Mutating a nanobody against a bacterial DUF433 domain-containing protein

The target is a bacterial DUF433 domain-containing protein: MPIMATATLDWSDCPLVEVIPGKVSGAPLLKNTRLPVEAITGNYDAFREEGLSPDEAIAETLDCYPEAGLDAIKAILSYRAAHQFQAQL

The starting nanobody, numbered sequentially along its chain: DVQLVESGGGLVQAGGSLGLSCAASGTISNIRLMGWYRQAPGKQREMVATSFRSGLTLYADSAKGRFTISRDNAKNTVYLQMNSLKPEDTAVYYCNYGIIDDYGRLHKYWGQGTQVTVSS

Co-folded model of the target and the binder:
Amino acid sequence: MPIMATATLDWSDCPLVEVIPGKVSGAPLLKNTRLPVEAITGNYDAFREEGLSPDEAIAETLDCYPEAGLDAIKAILSYRAAHQFQAQL
Amino acid sequence: DVQLVESGGGLVQAGGSLGLSCAASGTISNIRLMGWYRQAPGKQREMVATSFRSGLTLYADSAKGRFTISRDNAKNTVYLQMNSLKPEDTAVYYCNYGIIDDYGRLHKYWGQGTQVTVSS
């Protein structure tokens, strides 16, 4: 729903995410990496839009960023799913 | 800078075949998908076939059994073999590459499109 997708998700309660001033322009990052969380969620979404199943899209996302690890990718996606209704008022 | 160059479109009789190709120019790494979309007049652009770096392929229901996607990773080239063509396949066909940038985000790049016309 395009109207509800304009708000930036609040990552402050996600234990896997850090924001460090001056690092990748302050973007929310997977802890101890330079990988923006939005690369994980955005690439997963792009793979889903092509028609991959959730498991296939996770596997393709992990292939892009093996350093992130499967558990972290799943946790980031689960956090977003649990909090996206907060952004959609 | 990525440019996609398509070839192989044209006019063909129903039941006939065409092969499309699309090559990427420039030095390119991190291509994650190569595929084909099409758009008929008055319709939304739709996926026809997509090949992922993992080896997975997807086909639209309308293409299954008739179209075959393949690629040559060394040449950064994707192909679409279209057999048993029907007038309903008439559309502009676009190649599409998904490439990860230096910041980790997937970006889609599109060719200019090539017309495929299937006469009855």

All structures and binding changes here come from a computational model judging predicted interfaces, not from measurement.

Which better describes the K108Q variant in the prediction: a stronger binder than the starting design, or a weaker one? Neither; it is about equivalent. The binder's Lys108 forms a salt bridge with target Glu50, and glutamine substitutes a hydrogen bond, which apparently serves about as well. The starting design stays.

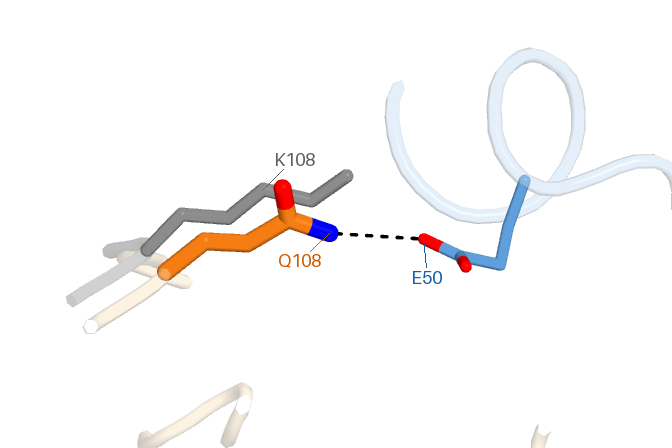
K108Q beside target Glu50, with the old side chain gray, the new one orange and the target blue. Here and below, any dashes link polar atoms that lie close in one sampled model; some don't hold up in repeat predictions, and the text doesn't count them.

Up, down, or flat: predicted binding after L56I? Up. In the binder's CDR2, leucine touches target Glu56, while isoleucine reaches Leu52 as well, so its branching may fit that nonpolar neighbor better. Other contacts shift too, including a new salt bridge from binder Arg32 to target Glu60. L56I is carried forward.

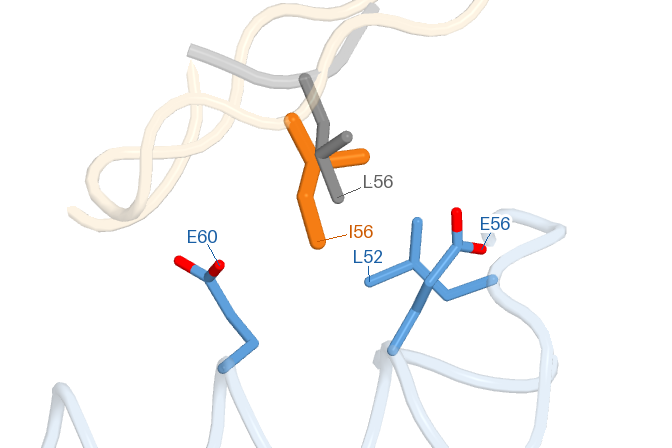
L56I with target Leu52, Glu56 and Glu60.

Does R32Y/R53Y affect how the nanobody binds? It seems to: predicted binding is weaker than for the best design so far. Binder Tyr32 hydrogen-bonds to target Tyr65 but forfeits arginine's salt bridges to Glu60 and Asp63, while binder Tyr53 adds packing against target Asp63 and Cys64. Removing positive charge beside acidic residues is a plausible cost, though neither mutation is isolated.

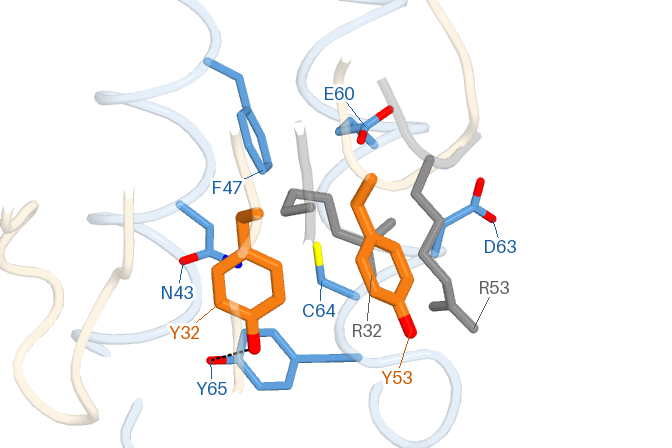
R32Y/R53Y among target Phe47, Glu60, Asp63, Cys64 and Tyr65.

Might you tell me if I100M/R105N makes a weaker binder? Not weaker, just about equivalent in the model. The binder's position 100 moves from target Cys64 to Asn43 and Phe47, and its position 105 gives up a salt bridge with target Glu38. The effects may be small or may cancel, and neither mutation is kept.

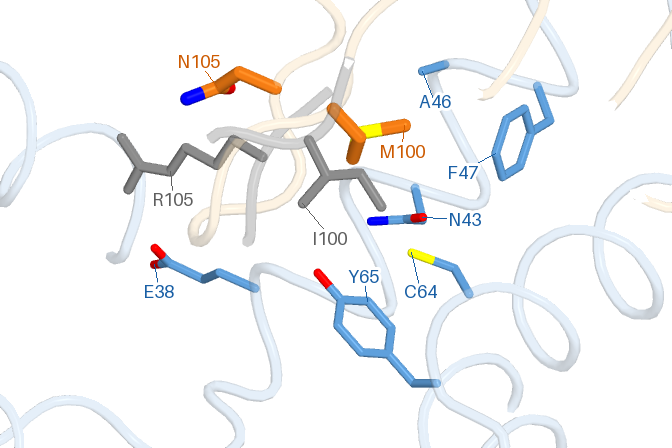
I100M/R105N with target Glu38, Asn43, Phe47 and Cys64.

Is the F52Y variant a stronger binder than the best design so far, or a weaker one? A far weaker one, by prediction. Like the binder's Phe52, tyrosine sits against target Phe47, Glu50, Leu52 and Glu60, and it even adds a hydrogen bond to Glu50, although binder Ile56 loses target Leu52. These contacts hardly explain so large a drop; perhaps the hydroxyl is costly to bury.

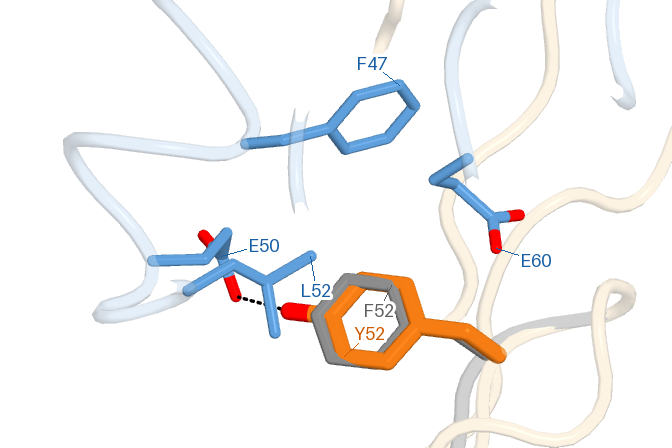
F52Y among target Phe47, Glu50, Leu52 and Glu60.

Up, down, or flat: computed binding after L58H? Down. The binder's Leu58 lies against Gly51 and Leu52 in a target loop, and histidine retains only Leu52. A polar ring probably covers that patch less well than an aliphatic side chain.

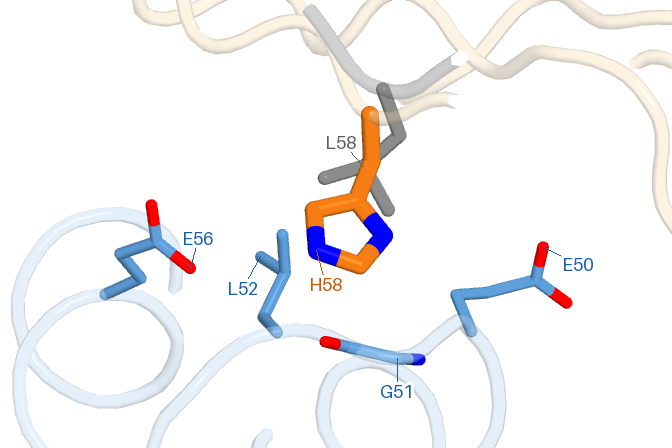
L58H beside target Gly51 and Leu52.

Can you tell me whether L106R affects binding? In the model, it doesn't appear to. The binder's Leu106 touches target Phe47 and makes a backbone hydrogen bond to Asn43, whereas arginine rests against target Gly42 and Ala46. The trade looks even, and leucine stays.

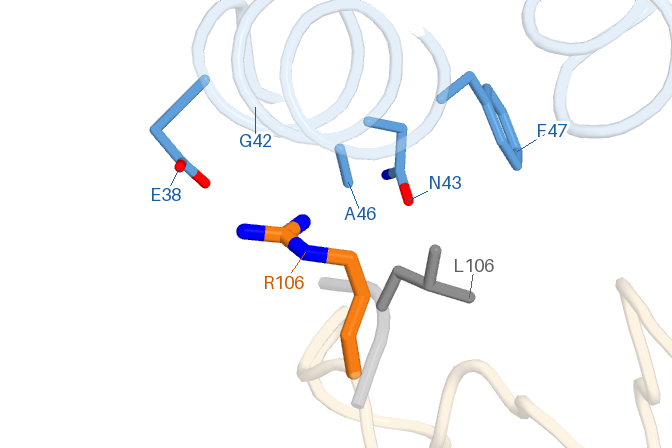
L106R with target Gly42, Asn43, Ala46 and Phe47.

Would you say R32S/L58Y makes a weaker binder? Yes, it is predicted to be far weaker. The model cannot place this variant reliably, so there are no new contacts to read. Serine lacks the charge that binder Arg32 offers target Glu60 and Asp63, and tyrosine might crowd the target's Gly51 and Leu52, but the blame cannot be divided.

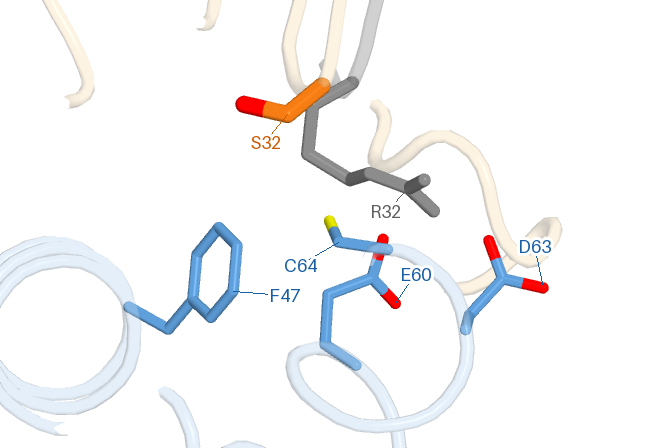
R32S with target Phe47, Glu60, Asp63 and Cys64.

Which better describes S54R/G104N: stronger than the best design so far, or weaker? Stronger, by prediction. Binder Arg54 loses serine's side-chain hydrogen bond to target Glu60 but keeps the backbone one, and lies along Ala59, Glu60 and Asp63, an acidic stretch of helix that should welcome its charge. Binder Asn104 keeps glycine's backbone bond to target Asn43, adds packing with Ala39 and Tyr65, and bonds to Tyr65 through its side chain. Either mutation could be responsible, and both are carried forward.

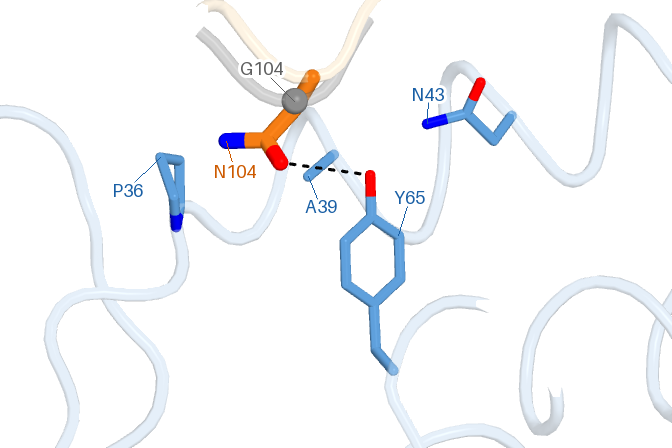
G104N with target Pro36, Ala39, Asn43 and Tyr65.

Up, down, or flat: modelled binding after L33N? Down, by a lot. The binder's Leu33 leans on target Glu50, which asparagine only grazes. Even glutamate has a nonpolar stem, and leucine may be valuable for covering it.

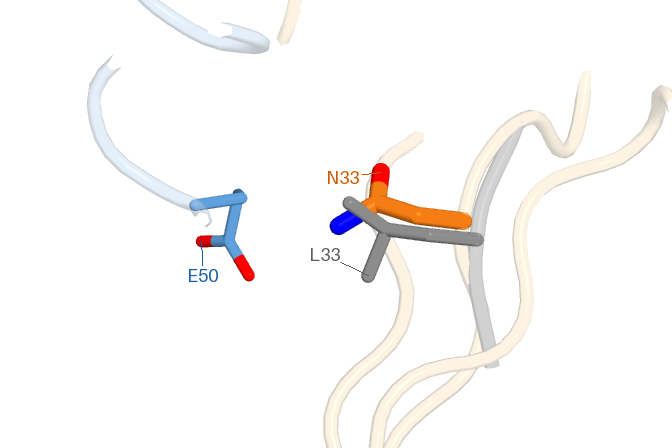
L33N beside target Glu50.

Does F52Y affect binding now that the binder carries Arg54 and Asn104? It seems to: predicted binding again weakens greatly. This time no trustworthy bound arrangement emerges. The repeated result suggests that the site formed by target Phe47, Glu50, Leu52 and Glu60 accommodates the extra hydroxyl poorly.

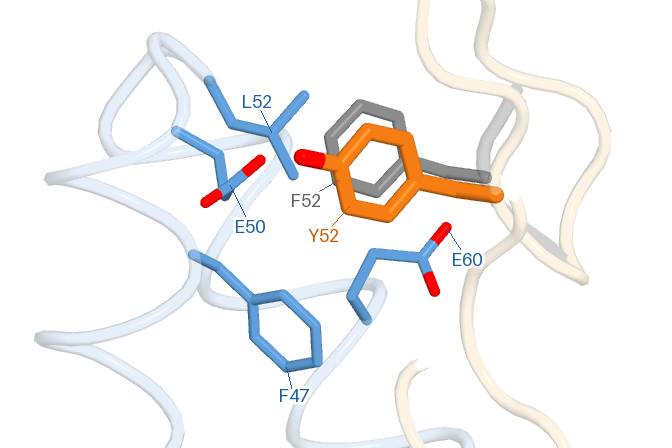
F52Y with target Phe47, Glu50, Leu52 and Glu60.

Might R32I make this a weaker binder? Yes, far weaker in the model. Arg32, in the binder's CDR1, lies against target Phe47, Asp63 and Cys64 and forms salt bridges with Glu60 and Asp63. Isoleucine still touches Phe47 and Cys64 but engages neither acid, and binder Leu33 also slips off target Glu50. Because this mutation comes alone, it suggests that nonpolar bulk cannot stand in for arginine's reach and charge.

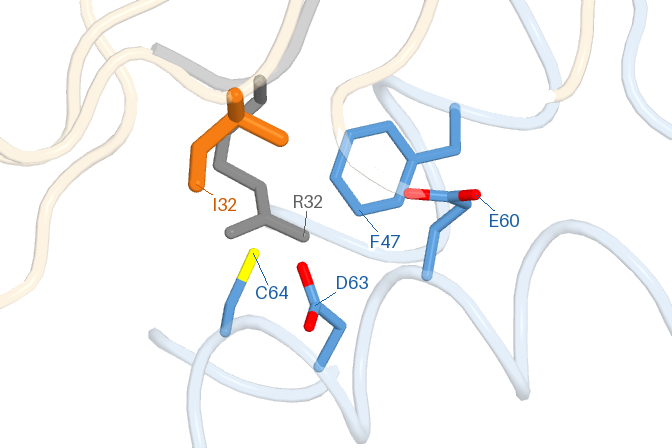
R32I with target Phe47, Glu60, Asp63 and Cys64.

Which better describes the I100V/R105Q variant: a stronger binder than the best design so far, or a weaker one? A weaker one, as computed. The binder's Ile100 rests on target Cys64, which the shorter valine scarcely reaches, while binder position 105 makes little contact before or after. Binder Arg32 also loses its salt bridge to target Glu60. Lost reach may matter, but the mutations are not tested apart.

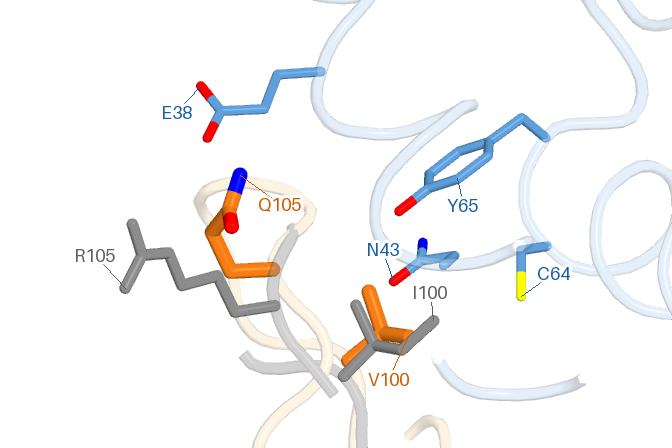
I100V/R105Q with target Glu38, Asn43, Cys64 and Tyr65.

Up, down, or flat: predicted binding after R32Y/F52V? Sharply down. The model finds no dependable placement on the target, so we can reason only from what is removed. Tyrosine cannot reproduce the salt bridges from binder Arg32 to target Glu60 and Asp63, and valine is probably too small to fill the space of binder Phe52 between target Phe47 and Leu52. Either loss, or both, could account for the result.

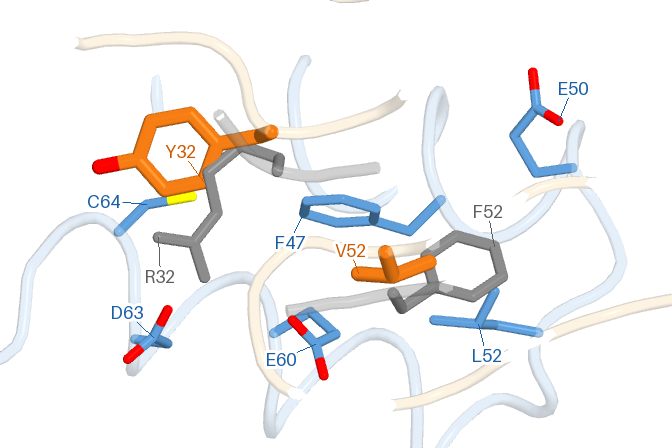
R32Y/F52V with target Phe47, Glu50, Leu52, Glu60, Asp63 and Cys64.

Can you tell me whether R32G affects how the nanobody binds? It seems to: computed binding becomes much weaker. With no side chain, the binder's position 32 only brushes target Phe47 and Glu60, and both salt bridges disappear. Binder Tyr37 and Thr50 pick up hydrogen bonds to target Glu50, but these apparently cannot make up for arginine's charge and packing.

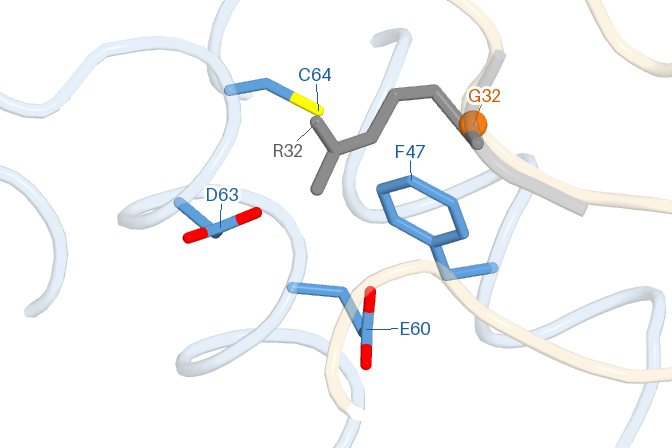
R32G with target Phe47, Glu60, Asp63 and Cys64.

Would you expect F52M to make a weaker binder? Yes, a far weaker one, according to the model. Methionine at the binder's position 52 keeps phenylalanine's contacts with target Glu50, Leu52 and Glu60 but loses Phe47, and binder Arg54 and Asn104 give up some contacts as well. A flexible chain may be a poor substitute for a flat ring against the target's aromatic side chain, even though both are nonpolar.

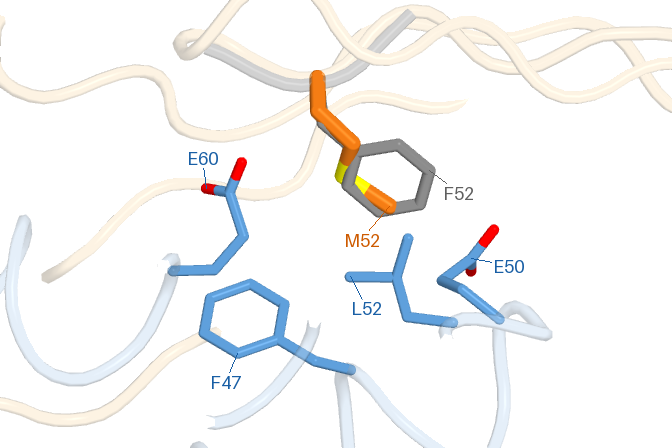
F52M among target Phe47, Glu50, Leu52 and Glu60.

Is the L106F variant a stronger binder than the best design so far, or a weaker one? A stronger one, by prediction. In the binder's CDR3, leucine and phenylalanine both rest on target Ala46. The backbone hydrogen bond from this position to target Asn43 is lost, while binder Ile100 gains packing against Asn43. The broader ring may cover the helix surface around the small alanine better, though the contacts alone do not explain the gain. L106F is kept.

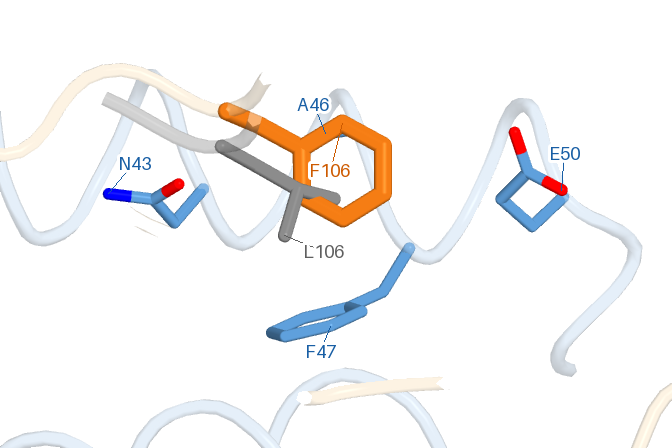
L106F with target Asn43, Ala46, Phe47 and Glu50.

The best design overall carries L56I, S54R/G104N and L106F. It is predicted to bind far better than the starting nanobody, and its interface is modelled with confidence.

Its sequence is: DVQLVESGGGLVQAGGSLGLSCAASGTISNIRLMGWYRQAPGKQREMVATSFRRGITLYADSAKGRFTISRDNAKNTVYLQMNSLKPEDTAVYYCNYGIIDDYNRFHKYWGQGTQVTVSS

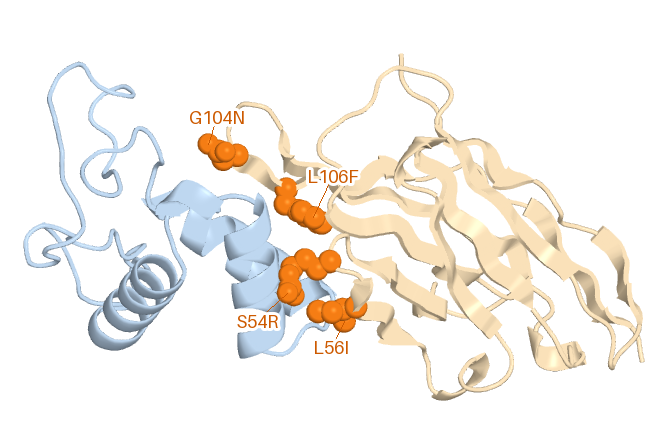
The final complex, with the target pale blue, the binder pale orange and the side chains that differ from the start as orange spheres.

So what does this target want from a binder? The predictions favor, above all, keeping the binder's Arg32, Phe52 and Leu33. Arg32 supplies a long, positive side chain that crosses target Phe47 and Cys64 and pairs with Glu60 and Asp63. Binder Phe52 sets a plain aromatic ring among target Phe47, Glu50, Leu52 and Glu60, and binder Leu33 gives nonpolar cover to target Glu50.

Around that core, the predictions favor aliphatic side chains at binder positions 56 and 58, isoleucine and leucine respectively, against the target loop at Leu52, and phenylalanine at binder position 106 over target Ala46. They also favor binder Arg54 along the acidic helix together with binder Asn104 beside target Tyr65, though these are judged only as a pair. There is some latitude in the binder's CDR3, where K108Q, L106R and I100M/R105N leave computed binding about unchanged.

What the predictions advise against is replacing binder Arg32 with an uncharged residue, adding a hydroxyl to Phe52 or taking away its ring, and making Leu33 or Leu58 polar. Shortening binder Ile100 may also be unwise, although that evidence comes from a double mutation. An added hydrogen bond is no assurance of better predicted binding here, since several of the poorest variants gain one.